Researcher: The target is a GIY-YIG domain-containing protein from a viral metagenome.

Target sequence: MWNVYLLEDLDHKRTYVGATLDIHRRLLQHNGIQAGGARATSGREWSRVCHVTGFPHQKSALQFEWKWKNLSKKEVGKTALGRRIQALIVLLNLEQSTSKATDYKEYVDNLQVVWEDSRNVVDV

Starting minibinder sequence: QSEEQRKRNNENALIFLAQIPQIHPRARRLFRELLRTRSPRVLRKLEAEVKELAKKYGITEGILEELLEVLRGIAARPPQ

Predicted starting complex, target first:
Amino acid sequence: MWNVYLLEDLDHKRTYVGATLDIHRRLLQHNGIQAGGARATSGREWSRVCHVTGFPHQKSALQFEWKWKNLSKKEVGKTALGRRIQALIVLLNLEQSTSKATDYKEYVDNLQVVWEDSRNVVDV
Amino acid sequence: QSEEQRKRNNENALIFLAQIPQIHPRARRLFRELLRTRSPRVLRKLEAEVKELAKKYGITEGILEELLEVLRGIAARPPQ
Repeated sequence: MWNVYLLEDLDHKRTYVGATLDIHRRLLQHNGIQAGGARATSGREWSRVCHVTGFPHQKSALQFEWKWKNLSKKEVGKTALGRRIQALIVLLNLEQSTSKATDYKEYVDNLQVVWEDSRNVVDV
Repeated sequence: QSEEQRKRNNENALIFLAQIPQIHPRARRLFRELLRTRSPRVLRKLEAEVKELAKKYGITEGILEELLEVLRGIAARPPQ
């Protein structure tokens, strides 16, 4: 199952959005524990803020990832993390990721955001 | 309230706002309408719903202040 995920570095200075079949293995790669990381994440230590699941196929996940990155560039929030989350909020309230993407209502499984550890404000 | 605390409150406000659509369909509808119309009346209705949700979930006053500021900022932006 494809996931779109959000990372933040330990210094709370940088963020990263990506897509993967295996969020655990991918994080190890970003952290340099396994080969296959990304240039944008090299040399830093990362934790996962959240991941989005419920995509019917790779194409829908990649379209969501692209739109999330595109919307993030337009945000003027107070922190790098804040800009990513504000973009995510807008994206989740669209009917579809891009003009050519499948409408979210047509997904067999609903999109779900899974907040990692201490970031889950609702379930305290 | 320190600048670092305000930034953390802002991030937590955004996370709470992102979770609202999964837990409160009326607030989701109002938020989608706000994104579409940027209406002051829709903003006021959404603020009222968000205040009630913040109370229900024990959201601190500092986080609530940042959350309301986020909603007002969204309403003031030009449409995408």

Modeller: All structures and binding effects discussed here are computed, and none is measured.

Researcher: What does Ile15Glu/Leu17Ile do to the binder?

Modeller: It is predicted to bind much more weakly. Binder Ile15 originally nestles among target Ile85, Trp115, Arg119 and Val121, while Leu17 meets target Ile89. The candidate cannot be placed reliably, so its contacts are unknown, but a charge in that largely hydrophobic patch is a plausible cause.

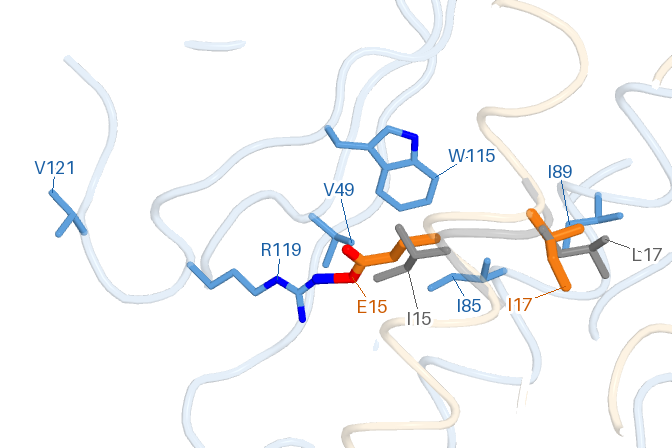
Ile15Glu/Leu17Ile, with old side chains gray, new ones orange, and target residues including Ile85, Ile89 and Trp115 blue. Only one of the repeated predictions is pictured each time, with dashes for its possible hydrogen bonds; the text goes by what most predictions agree on, which may be fewer bonds.

Researcher: And Ile15Glu/Tyr57Ile?

Modeller: Predicted affinity is again far lower. Glu15 forms a salt bridge with target Arg119 but loses Val121. Position 57 trades target Val122 for Val124, and binder Phe16 and Gln19 also stop resting against Val122. The salt bridge apparently cannot make up for the lost packing.

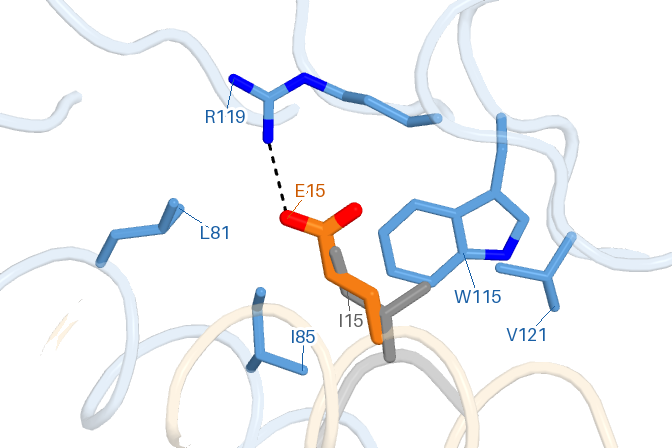
Ile15Glu beside target Ile85, Trp115, Arg119 and Val121.

Researcher: What about Gln19Asn?

Modeller: Binding is predicted to be weaker. Gln19 lies against target Trp115 and Val122 and hydrogen-bonds to Asn120 and the backbone of Val121 and Val122. Asparagine engages only Trp115. It offers the same amide but is one carbon shorter, which suggests that reach matters.

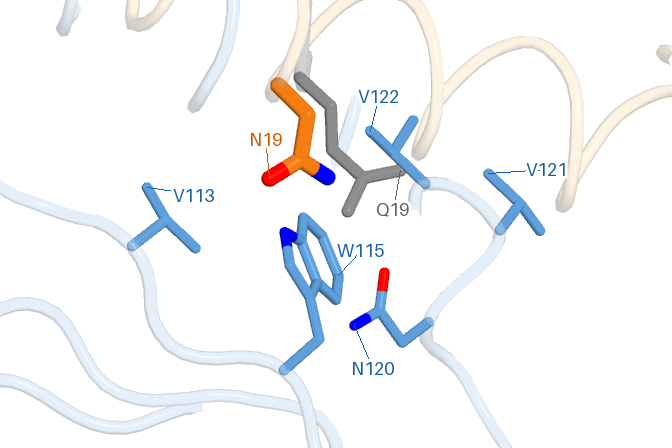
Gln19Asn with target Trp115, Asn120, Val121 and Val122.

Researcher: How does Leu17Ala/Gln19Gly fare?

Modeller: Its predicted affinity is much lower. Alanine only grazes target Ile89, and glycine keeps none of Gln19's contacts. Glycine may also destabilize the binder's first helix.

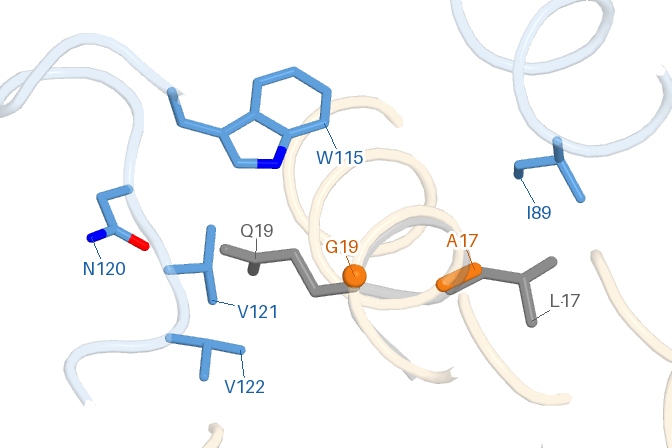
Leu17Ala/Gln19Gly near target Ile89, Trp115 and Val122.

Researcher: What happens with Ala76Ser/Arg77Gln?

Modeller: This candidate is predicted to bind more tightly and becomes the best design so far. The contacts don't explain why. Near the binder's C-terminus, Arg77's salt bridge to target Glu75 disappears, and neither new residue touches the target consistently.

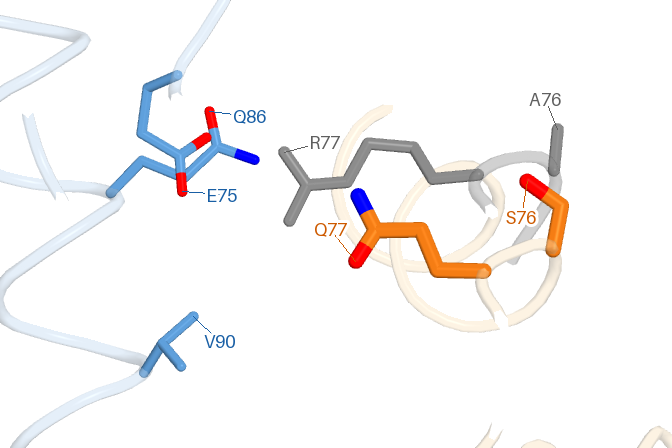
Ala76Ser/Arg77Gln with target Glu75, Gln86 and Val90.

Researcher: Building on that, what does Gln19Asn/Arg32Pro do?

Modeller: It lowers predicted affinity sharply. Asn19 again misses the hydrogen bonds to the target loop. In the binder's second helix, Arg32 meets target Asn93, bonds to Leu92's backbone and pairs with Asp109, whereas proline merely brushes Asn93. Gln19Asn alone costs less in the starting design, so proline probably adds harm, perhaps also by distorting the helix.

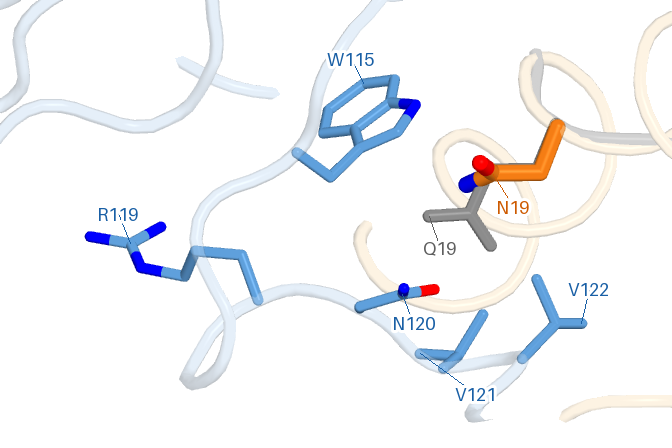
Gln19Asn among target Trp115, Asn120 and Val122.

Researcher: And reversing a charge with Glu11Lys?

Modeller: Much weaker binding is predicted. Glu11 hydrogen-bonds to target Thr79 and touches Leu81, though it sits near the target's negatively charged Glu8. Lysine gains a salt bridge to target Asp117 but loses Thr79, and the binder shifts, separating its Ile15 from target Ile85. The Thr79 bond may help position the helix.

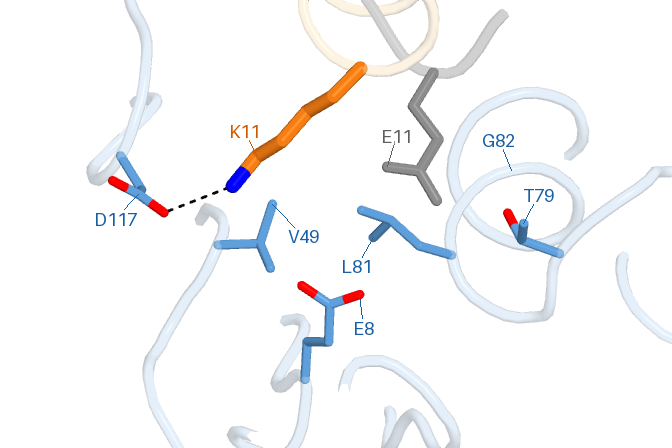
Glu11Lys with target Glu8, Thr79, Leu81 and Asp117.

Researcher: What about the uncharged Glu11Ser?

Modeller: Predicted affinity is far lower here too. Serine scarcely reaches target Thr79 and leaves Leu81. Both replacements remove the like-charge pairing, so glutamate's contacts seem to outweigh any repulsion.

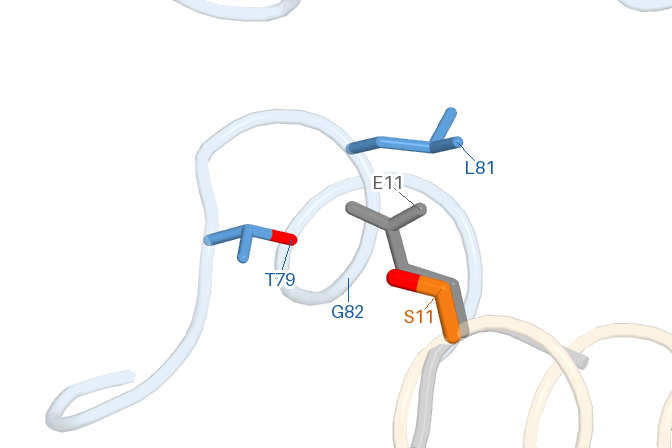
Glu11Ser beside target Thr79, Leu81 and Gly82.

Researcher: How does Arg28His/Arg32Ser compare?

Modeller: It is predicted to bind more weakly. In the best design so far, both arginines form salt bridges with target Asp109. Ser32 hydrogen-bonds to target Asn93 and His28 skims it, but these contacts probably cannot replace the charge pairing.

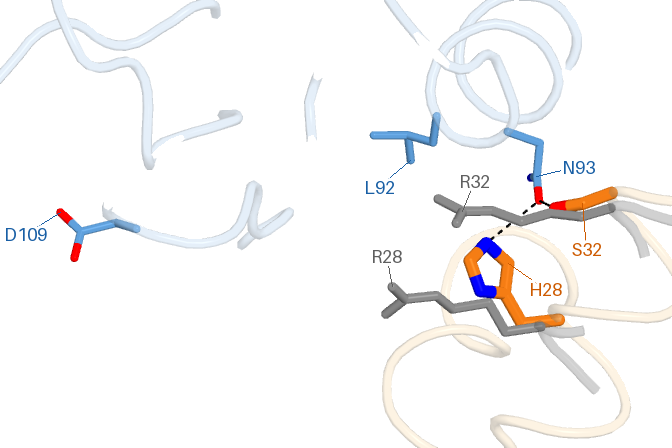
Arg28His/Arg32Ser with target Leu92, Asn93 and Asp109.

Researcher: And Ala18Leu/Arg36Ala?

Modeller: Predicted affinity is about the same, so neither change is kept. Leu18 adds target Ile85 and Leu88 to alanine's contacts with Ile89 and Trp115. However, Arg36's salt bridge to target Glu95 goes, as does Gln19's bond to target Val121. Gains and losses may cancel.

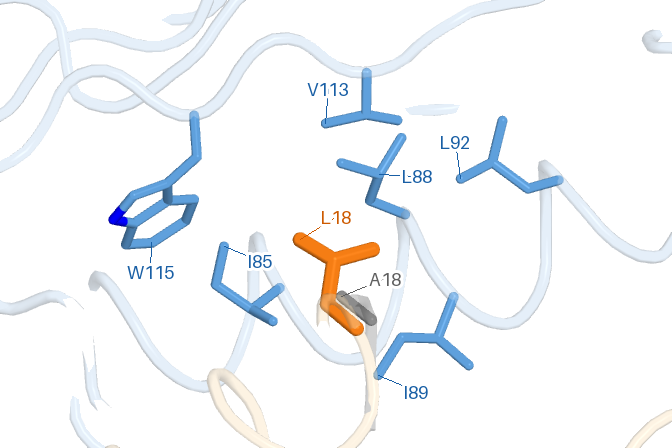
Ala18Leu among target Ile85, Leu88, Ile89 and Trp115.

Researcher: What comes of Asn10Tyr/Leu17Phe?

Modeller: Predicted affinity is higher, and both changes carry forward. Asn10 touches only target Lys78, whereas tyrosine spreads across Gly77, Lys78, Thr79 and Gly82 and hydrogen-bonds to Lys78's backbone. Glycines leave backbone exposed, which may suit a flat ring. Phe17 retains leucine's contact with target Ile89. Either change could be responsible.

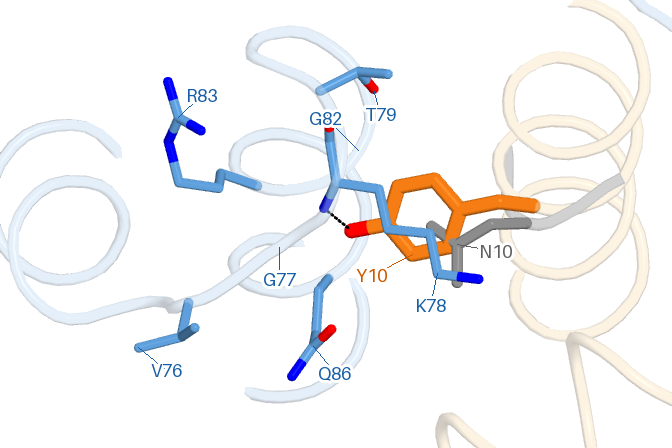
Asn10Tyr with target Gly77, Lys78, Thr79 and Gly82.

Researcher: What does Pro21Leu do on top of that?

Modeller: The candidate is predicted to bind more tightly, making it the best design so far. Proline has no lasting target contact, and leucine only brushes target Ile89 and Asn93. Binder Gln22 and Arg32 gain hydrogen bonds to the backbone of target Val113 and Leu92, respectively, although Arg28 loses target Asn93 and Asp109. Removing proline may let the first helix settle better.

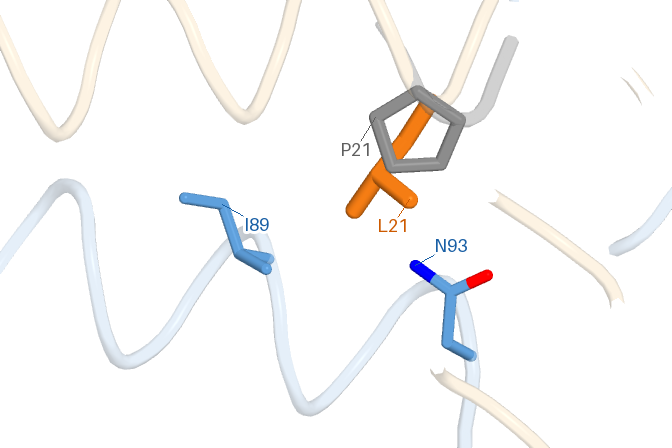
Pro21Leu near target Ile89 and Asn93.

Researcher: And next door, Gln22Ser?

Modeller: Predicted binding is essentially unchanged, and Gln22 stays. Serine gives up the contact with target Gln112 and the bond to Val113, while binder Ile74 picks up target Gln86. That bond therefore seems dispensable.

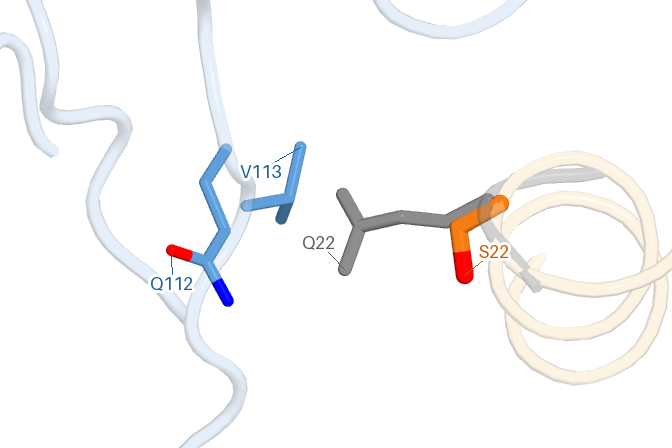
Gln22Ser beside target Gln112 and Val113.

Researcher: What about Ala18Asp/Gln22Glu?

Modeller: Predicted affinity drops steeply, and no reliable bound arrangement emerges. Ala18 faces target Ile89 and Trp115, where burying a carboxylate should be costly. Position 22's tolerance of serine points toward Asp18 as the cause, though Glu22 could contribute.

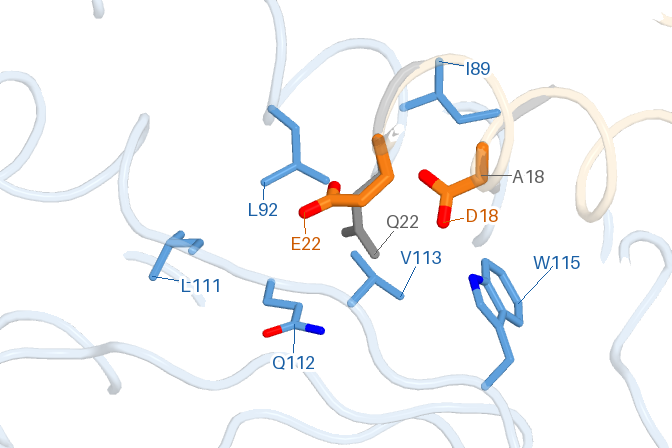
Ala18Asp/Gln22Glu laid onto the earlier design's pose, with target Ile89, Gln112, Val113 and Trp115.

Researcher: How does Tyr10Glu/Val70Gln turn out?

Modeller: Weaker binding is predicted. Glu10 hydrogen-bonds to target Thr79 but loses the ring's contacts with Gly77 and Gly82. Position 70 exchanges a faint contact with target Gln86 for a bond to Lys78, while binder Arg32 and Glu66 lose their salt bridges. The new hydrogen bonds apparently do not compensate.

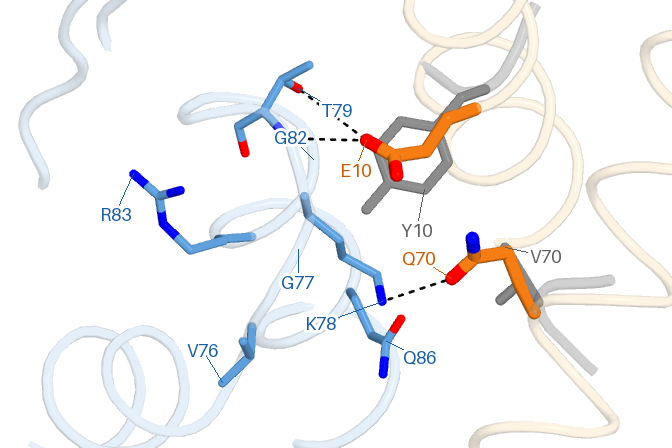
Tyr10Glu/Val70Gln with target Gly77, Lys78, Thr79, Gly82 and Gln86.

Researcher: And Phe17Glu/Gln19Phe?

Modeller: This pair has lower predicted affinity. Glu17 still meets target Ile89, but sets a charge against a hydrophobic side chain. Phe19 keeps target Val122 while losing Trp115 and glutamine's hydrogen bonds. Both changes may contribute.

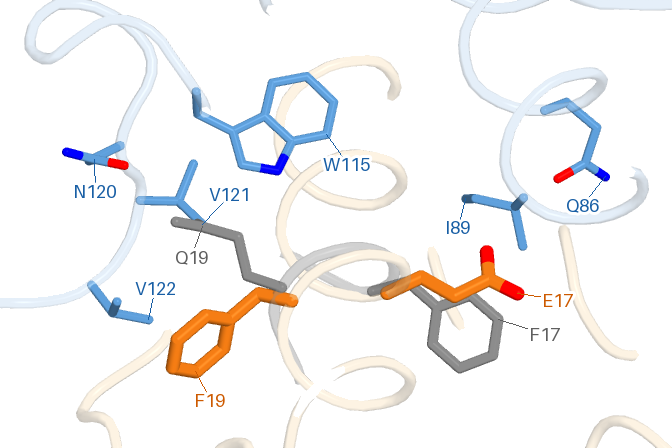
Phe17Glu/Gln19Phe near target Ile89, Trp115 and Val122.

Researcher: What does Phe16Leu do?

Modeller: It leaves predicted affinity about level and is not adopted. Leucine keeps target Val121 but not Val122, suggesting that the ring's extra reach matters little.

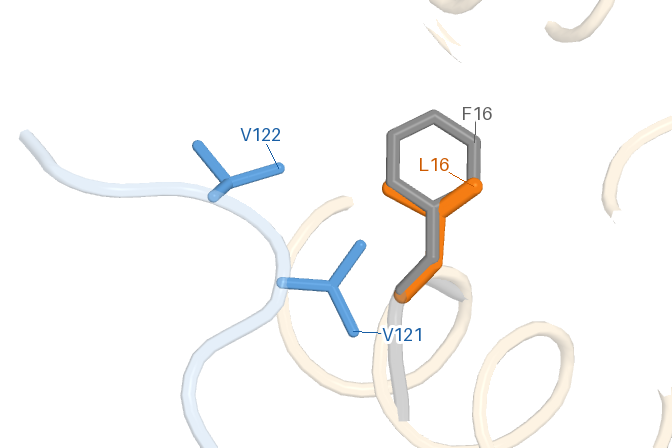
Phe16Leu beside target Val121 and Val122.

Researcher: Which design is best overall?

Modeller: The one carrying Asn10Tyr/Leu17Phe/Pro21Leu/Ala76Ser/Arg77Gln, which is predicted to bind much more tightly than the start.

Its sequence is: QSEEQRKRNYENALIFFAQILQIHPRARRLFRELLRTRSPRVLRKLEAEVKELAKKYGITEGILEELLEVLRGIASQPPQ

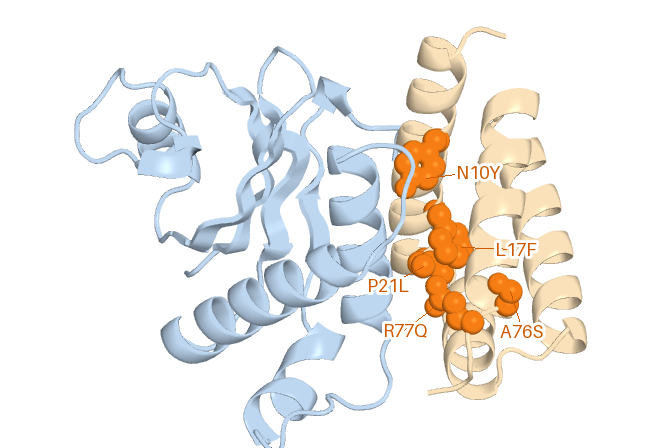
The final complex, with the target pale blue, the binder pale orange and side chains that differ from the start as orange spheres.

Researcher: What does this target want from a binder?

Modeller: The predictions favor a first helix that presents hydrophobic side chains at positions 14 through 18 to target Ile85, Ile89, Trp115 and Val121. Polar residues with enough reach flank that patch: Glu11 for target Thr79, and Gln19 for the target loop from Asn120 to Val122. They also favor Tyr10 and Phe17 together, leucine over proline at 21, and arginine on the second helix near target Asp109. The Ser76 and Gln77 pair is favored without an evident reason.

They argue against acidic residues at 15, 17 or 18 and proline at 32, though those changes appear only in combinations, and against shortening Glu11 or Gln19. A new salt bridge or hydrogen bond appears to be a poor trade when it costs the central packing or those flanking contacts.